Sequential substitutions in a minibinder against Enhancer of yellow 2 transcription factor

The target is Enhancer of yellow 2 transcription factor from Anopheles, possibly a single domain of it.

Target sequence: MYSKSTDQITLLHGDRVRLKHLLRTRLVECGWTEQVKLLGRKAIIDGGETNVDNIIQKITPEARGLIPDLVKKELLEKIRLILQEQQRRDILKRKDELKKKDEHRKKEDFMKKDTK

Starting binder sequence, the first parent sequence: MNKVKKELKTILKDIIGPELLLKIAEENPNDGDVKKVIKKYEKEDSKDAREDYKEAKKEVNKIIKERKKQ

A model of the two together, with the target as the first chain:
């Protein structure tokens, strides 16, 4: 049960947006966006490629390889921490909801008993 | 591959694809070909990838508009 709950947790949309923004920032800082621009130019001018889809498929693995390991490691750690906190909050939320339902049931039972 | 590595792989893919398309649009004057590829990738089955390609589409449209001015 617990293993399935952990495997089913995914990043929230807001966290994905923030992580993507962080990644874009790091890629600009390390010069990746300029390197990718040069890869595209080389494929078009030197390689003679005219089909945009073919150009993307050709340069994607090279662009992926240009991402520094340090950037990947930073993102991995942030993802790990976000998912851990998300799991912790889900567990606490479930406990709080069950506690409120139990208190509500006890209150209803008490009021039925109290009404003569 | 654990869930954390899978999420990283998805995030990397979602950034690389649209960014490559944007850089190609800056270099390629054939606006029709770029628009066709954007439409292809915008219809990706992944909700997250679709959103990224929508943003790339906006930037490509800005590039095309600027070309028509100059």
């Amino acid at each position: 049960m617990y293993s399935k709950s952990t495997d089913q947790i995914t990043l929230l949309h807001g966290d994905r947006v923030r992580l993507k923004h962080l990644l874009r920032t790091r890629l600009v800082e390390c010069g990746w966006t300029e390197q990718v621009k040069l890869l595209g130019r080389k494929a078009i001018i030197d390689g003679g490629e005219t089909n945009v889809d073919n150009i993307i498929q050709k340069i994607t693995p090279e662009a992926r390889g240009l991402i520094p390991d340090l950037v990947k490691k930073e993102l991995l750690e942030k993802i790990r921490l976000i998912l851990q906190e998300q799991q912790r909050r889900d567990i606490l939320k479930r406990k709080d909801e069950l506690k409120k339902k139990d208190e509500h049931r006890k209150k209803e039972d008490f009021m039925k008993k109290d009404t003569k | 591959m654990n869930k954390v590595k899978k999420e990283l792989k998805t995030i990397l893919k979602d950034i690389i694809g649209p960014e490559l398309l944007l850089k190609i649009a800056e270099e390629n004057p054939n606006d029709g070909d770029v628009k066709k590829v954007i439409k292809k990738y915008e219809k990706e089955d992944s909700k997250d990838a679709r959103e990224d390609y929508k943003e790339a589409k906006k930037e490509v449209n800005k590039i095309i508009k600027e070309r028509k001015k100059q």

Every verdict on binding given here comes from a computed score of the modelled interface, and the structures are likewise predicted, not measured.

1. The first variant carries E7L, in helix 1 of the binder. It should bind the target less tightly than the parent sequence, according to the prediction, and is not carried forward. In the parent, the Glu7 side chain hydrogen-bonds to the backbone of target Leu11, contacts Leu11 and Ile79, and forms a salt bridge with Arg16. The model places Leu7 too uncertainly for its contacts to be read. A likely reason for the loss is that leucine has no charge to offer Arg16.

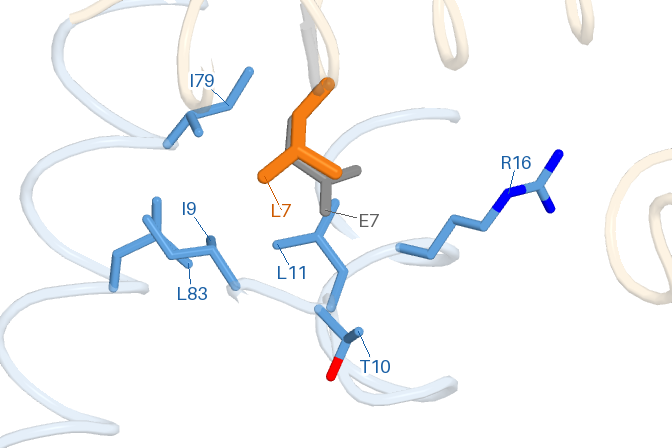
Close-up of E7L, with the old side chain in gray, the new one in orange and target residues including Leu11, Arg16 and Ile79 in blue. Each close-up shows one of several predicted models, with close polar atoms joined by dashes; the description keeps to bonds found in a majority of the models.

2. Binding was evaluated computationally for I11V, also in helix 1, which is predicted neither to help nor to hurt; the parent sequence stays as it is. Ile11 rests against target Leu19 and Ile79. Val11, one carbon smaller, makes only light contact with Leu11, Leu19, Lys20 and Leu23. Thinner contacts might suggest a penalty, so the contacts alone do not explain the neutral result.

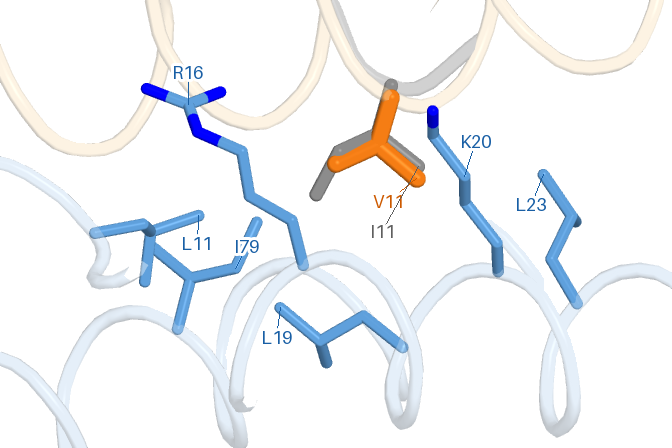
Close-up of I11V, with target residues including Leu19, Leu23 and Ile79.

3. The next substitution is I15V, one helical turn further along. It seems from the prediction that I15V, when placed in the parent sequence, is favorable to binding, and Val15 is carried forward. Ile15 contacts target Lys20 and Leu23; Val15 keeps both and adds Arg24. The smaller side chain remains apolar, and it may simply fit this surface better.

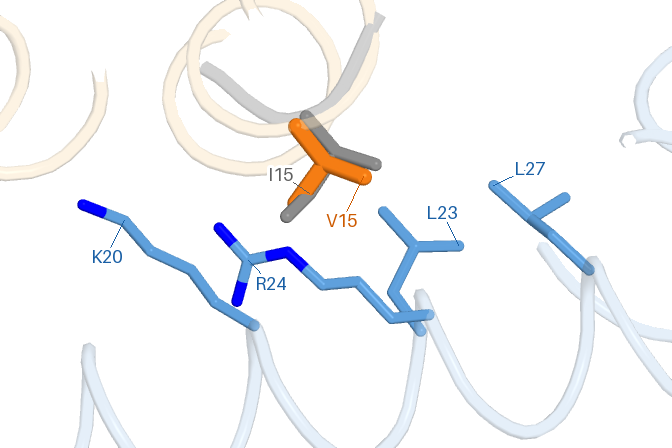
Close-up of I15V, with target residues Lys20, Leu23, Arg24 and Leu27.

4. K5E reverses a charge near the start of helix 1. With K5E, the binder likely ranks alongside the parent sequence as a predicted binder, and the substitution is not kept. Lys5 makes only slight contact with target Leu76, and Glu5 does the same. With so little contact on either side of the change, the charge at this position probably matters little here.

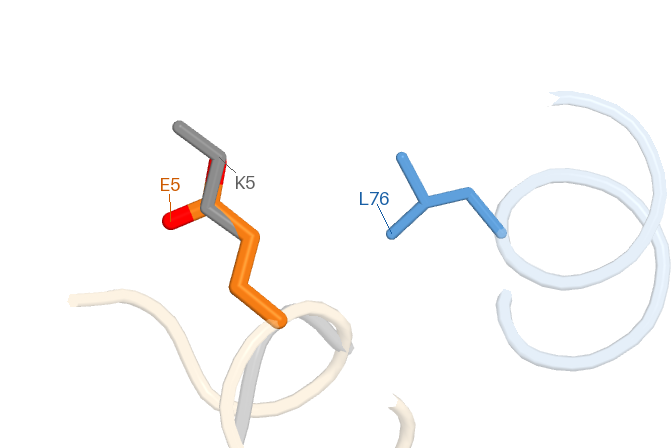
Close-up of K5E, with target residue Leu76.

5. Two substitutions come together: L20V in helix 1 and D52Y in helix 3. The L20V, D52Y variant is a drop, predicted to bind the target worse than the parent sequence. Leu20 sits against target Val36, Ile59, Thr60 and Ala63, whereas Val20 reaches only Ile56 and Ile59. Asp52 forms salt bridges with Lys20 and Arg24, whereas Tyr52 only packs against Arg24. New salt bridges appear at binder Glu19, Glu26 and Asp48, but Ile24 loses its contact with Ile56. Reduced apolar contact and a lost negative charge are both plausible causes, and the pair cannot be separated.

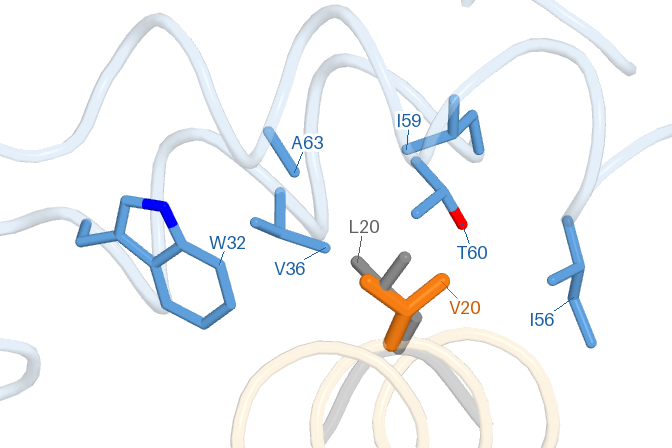
Close-up of L20V, with target residues including Val36, Ile59, Thr60 and Ala63.

6. This variant combines D14K and V15Q in helix 1 with Y41L in helix 2. It should bind the target far less tightly than the parent sequence, by prediction, and is set aside. Asp14 forms a salt bridge with target Lys20, Val15 contacts Lys20, Leu23 and Arg24, and Tyr41 hydrogen-bonds to Asp53. None of the three replacements is placed with confidence. Lys14 would bring a positive charge towards a positively charged part of the target, a probable contributor, though the three effects are not resolved.

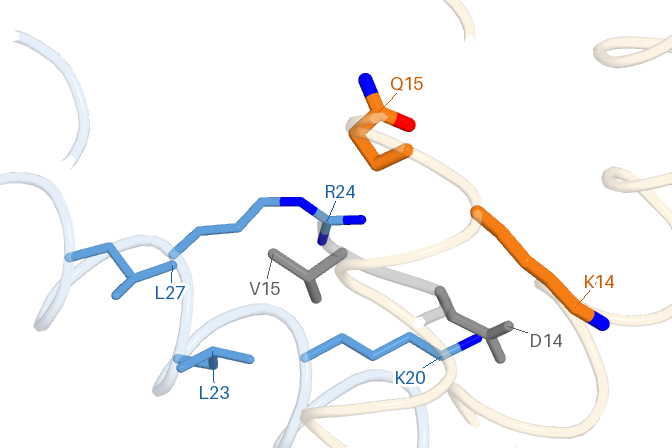
Close-up of V15Q and D14K, with the variant laid onto the earlier design's pose and target residues Lys20, Leu23, Arg24 and Leu27.

7. D48E and E51N both fall in helix 3. Binding was evaluated computationally for the pair, which is predicted to hurt, and the parent sequence is retained. Asp48 hydrogen-bonds to target His13 and forms a salt bridge with Arg16. Glu48 keeps the salt bridge but not the hydrogen bond. Glu51 grazes His13, while Asn51 has no steady partner on the target. These are modest changes, and they do not clearly account for the result.

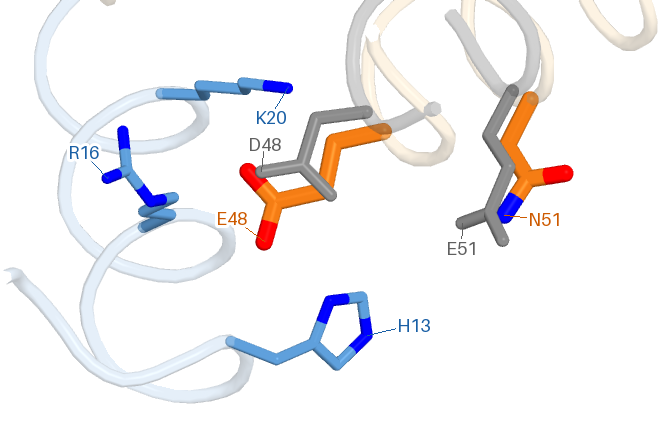
Close-up of D48E and E51N, with target residues His13, Arg16 and Lys20.

8. Three helix 1 residues change at once: L12V, L20S and L21M. It seems from the prediction that this set, when placed in the parent sequence, is strongly unfavorable to binding, and it is dropped. The modelled pose shifts. Val12 moves from target Leu23 to Arg64 and Ile67, and Met21 spreads from Ile56 to Val36, Ile59 and Ala63 as well. Ser20 loses all of Leu20's contacts. Elsewhere, Glu19 leaves Trp32, and Lys23 leaves Val36 and Lys37. A small polar serine is a poor substitute for leucine on an apolar surface, although the other two changes may also contribute.

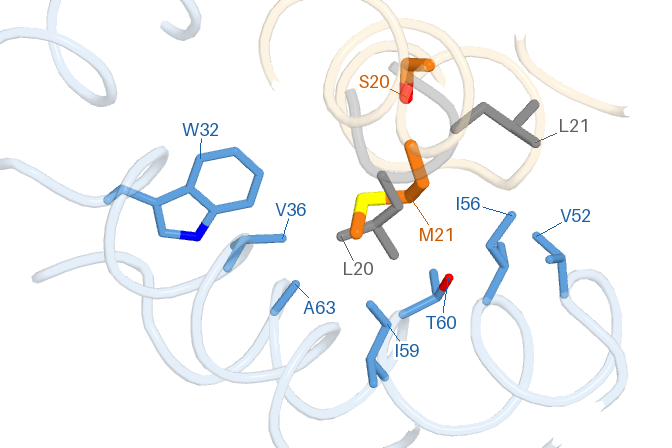
Close-up of L21M and L20S, with target residues including Val36, Ile56, Ile59 and Ala63.

9. The substitutions here are G17M in helix 1, D33E in helix 2 and D48S in helix 3. With G17M, D33E and D48S, the binder likely ranks above the parent sequence as a predicted binder, and all three are carried forward. Gly17 touches nothing, whereas Met17 lightly meets target Ile56 and Thr60. Glu33 still contacts Val52 but loses Asp33's hydrogen bond to that residue's backbone. Position 48 gives up its contacts with His13 and Arg16, and the backbone of Ser48 hydrogen-bonds to Lys20 instead. The added apolar surface of Met17 may help; the individual contributions are unknown.

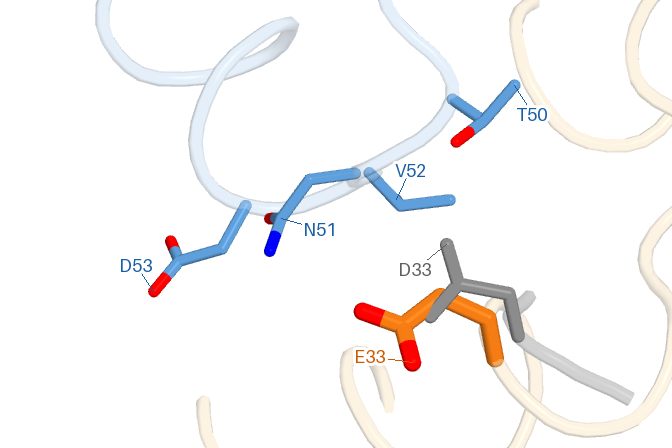
Close-up of D33E, with target residues Thr50, Asn51, Val52 and Asp53.

10. V4A and L20I are both in helix 1. The V4A, L20I variant is a keeper, predicted to bind the target better, and it becomes the parent sequence. Ala4 retains contact with target Arg80 but not with Leu76 or Ile79. Ile20 holds on to Ile59, Thr60 and Ala63, and exchanges Val36 for Trp32. Met17 now packs against Thr60, while Ile11 loses Ile79 and Ile24 loses Val52. Ile20 keeps the apolar bulk of leucine in a different shape, which may suit this surface, but the two substitutions are not tested apart.

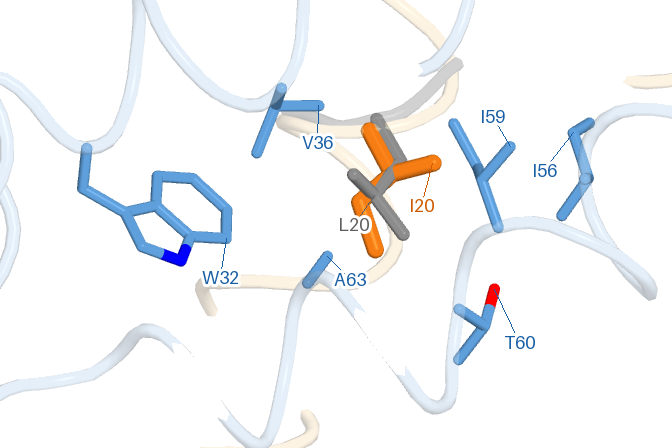
Close-up of L20I, with target residues including Trp32, Ile59, Thr60 and Ala63.

11. K3E reverses the charge at the beginning of helix 1. This variant should bind the target about as well as the parent sequence, by prediction, and the parent is kept. Lys3 lies against target Thr10. Glu3 instead makes slight contact with Ile9 and Leu83, while binder Glu7 picks up Thr10. The contacts are redistributed more than lost, which may be why the charge reversal has little predicted effect.

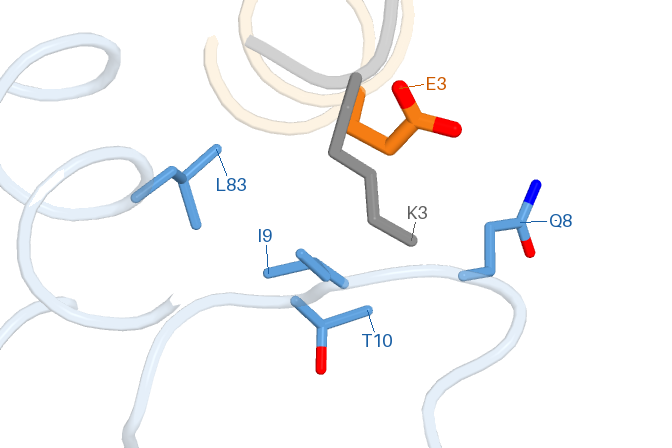
Close-up of K3E, with target residues Gln8, Ile9, Thr10 and Leu83.

12. K3N is paired with L21A, both in helix 1. Binding was evaluated computationally for the pair, which is predicted to hurt badly, and neither is retained. The Asn3 side chain gains a hydrogen bond to the backbone of target Asp7. Leu21 packs against Ile56, but Ala21 has no steady contact. Further away, Tyr41 loses both its hydrogen bond to Asp53 and its contact with Ile56, and Ser48 loses its backbone hydrogen bond to Lys20. Alanine is probably too small to replace leucine here, though the pair leaves this unproven.

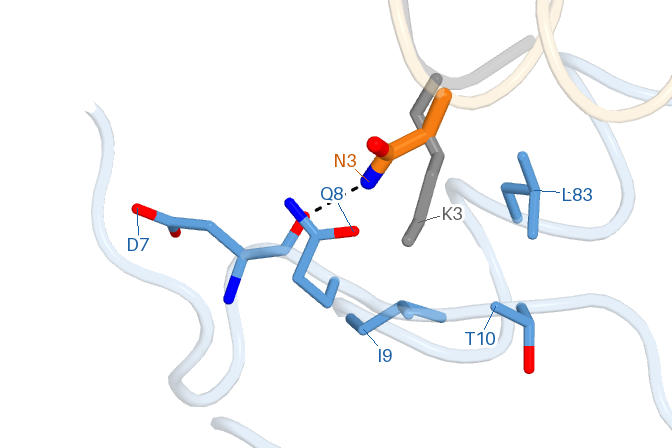
Close-up of K3N, with target residues including Asp7, Ile9 and Thr10.

13. K5E returns, now together with N28I in the loop after helix 1. It seems from the prediction that the pair, when placed in the parent sequence, is favorable to binding, and both are carried forward. Glu5 packs against target Leu76, where Lys5 only touched it. Asn28 brushes Ile44, Thr50, Val52 and Ile55, whereas Ile28 packs firmly against Ile44 and Val52. Leu8 and Leu12 gain Lys72, and Met17 gains Ile56, while Ile16, Lys23 and Ile24 each lose a contact. K5E alone was neutral in an earlier parent, so apolar Ile28 beside apolar residues is the likelier source of the gain, without being proven.

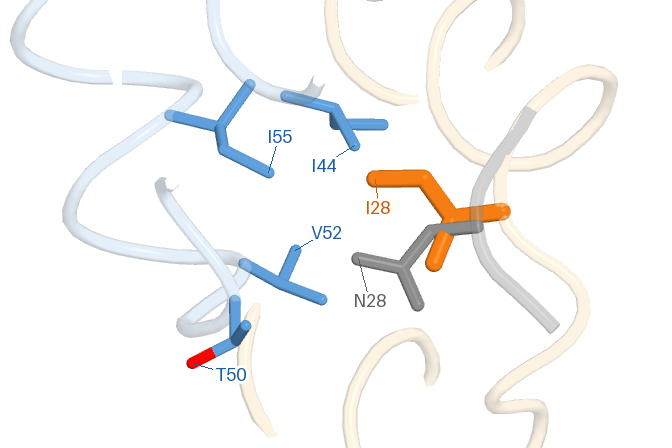
Close-up of N28I, with target residues Ile44, Thr50, Val52 and Ile55.

14. E7M and I24A in helix 1 are combined with E33K in helix 2. With E7M, I24A and E33K, the binder likely ranks far below the parent sequence as a predicted binder, and the set is discarded. Met7 contacts target Thr10, Leu11, Ile79 and Leu83 but lacks Glu7's hydrogen bond and its salt bridge with Arg16. Ala24 only grazes the surface where Ile24 packs on Ile56 and Ile59. Lys33 loses Val52. A lost charge pairing and reduced apolar bulk are both reasonable explanations, in unknown proportion.

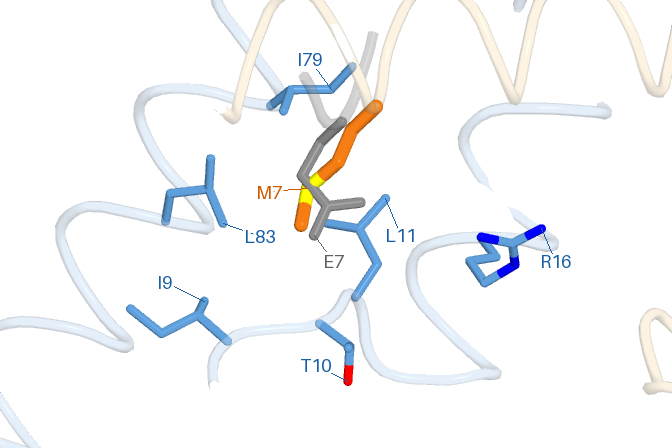
Close-up of E7M, with target residues including Leu11, Arg16, Ile79 and Leu83.

15. I24H in helix 1 joins V37R and K40N in helix 2. The I24H, V37R, K40N variant is a drop, predicted to bind the target far worse, and the parent sequence stands. His24 barely meets target Ile44 and loses Ile56 and Ile59. Arg37 gives up Val37's packing on Val52 and Asp53 for a salt bridge with Asp53, while Asn40 loses the salt bridge that Lys40 makes with the same residue. Polar histidine in an apolar setting is one likely problem, but the share of each substitution remains open.

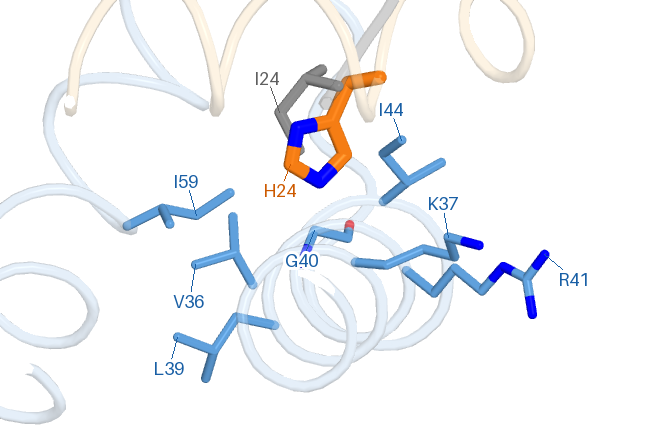
Close-up of I24H, with target residues including Val36, Lys37, Ile44 and Ile59.

16. E5K and D14E are both in helix 1. This variant should bind the target far less tightly than the parent sequence, by prediction, and is not adopted. Lys5 still packs against target Leu76, and Glu14 keeps both the contact and the salt bridge that Asp14 makes with Lys20. The listed contacts are therefore unchanged at both positions and do not explain so large a predicted loss.

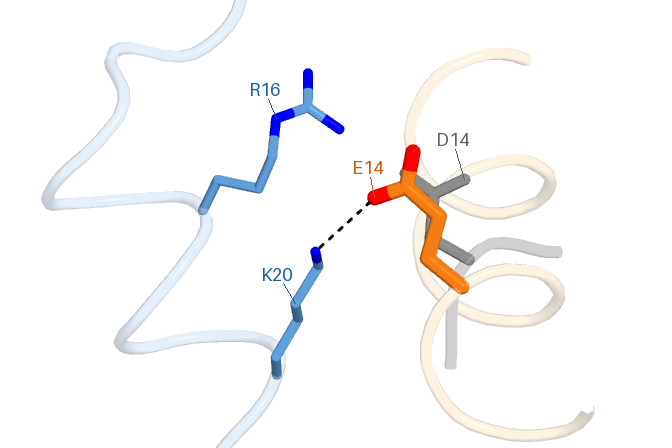
Close-up of D14E, with target residues Arg16 and Lys20.

The overall best design is the parent sequence established by variant 13, predicted to bind far better than the starting one. It carries V4A, K5E, I15V, G17M, L20I, N28I, D33E and D48S.

Final binder sequence: MNKAEKELKTILKDVIMPEILLKIAEEIPNDGEVKKVIKKYEKEDSKSAREDYKEAKKEVNKIIKERKKQ

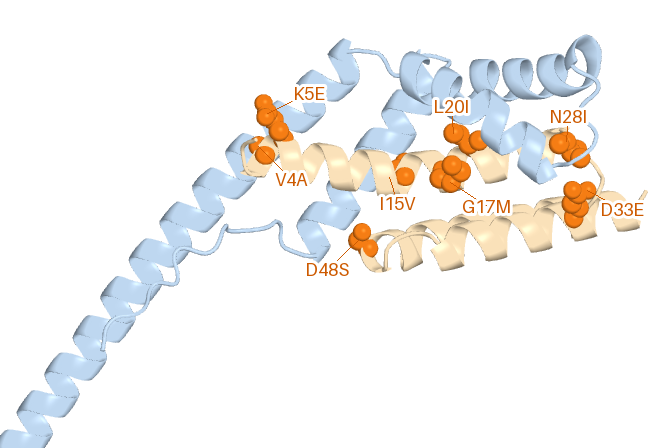
The whole final complex, with the target in pale blue, the binder in pale orange and the side chains that differ from the start as orange spheres.

The predictions favor a binder whose first helix offers this target an apolar face edged with negative charge. Positions 20, 21 and 24 call for sizeable apolar side chains facing Trp32, Val36, Ile56, Ile59, Thr60 and Ala63: isoleucine or leucine at 20, leucine at 21 and isoleucine at 24. Smaller or polar replacements there appear only in losing variants, though always in combination. Valine is favored at 15, and isoleucine and valine look equivalent at 11. Methionine at 17 and isoleucine at 28 belong to improved combinations.

Glu7 is the clearest charged requirement, since its loss is unfavorable even alone. Asp14 facing Lys20, and Asp52 facing Lys20 and Arg24, are also best left in place, with less certainty. Near target Asp53, Lys40 and Tyr41 supply a positive charge and a hydrogen bond, and variants lacking either fare much worse, again alongside other changes. Positions 3 and 5 tolerate charge reversal when changed alone, and position 48 does not need its acid. What to avoid is lysine facing the target's basic patch, and small or polar residues on the apolar face.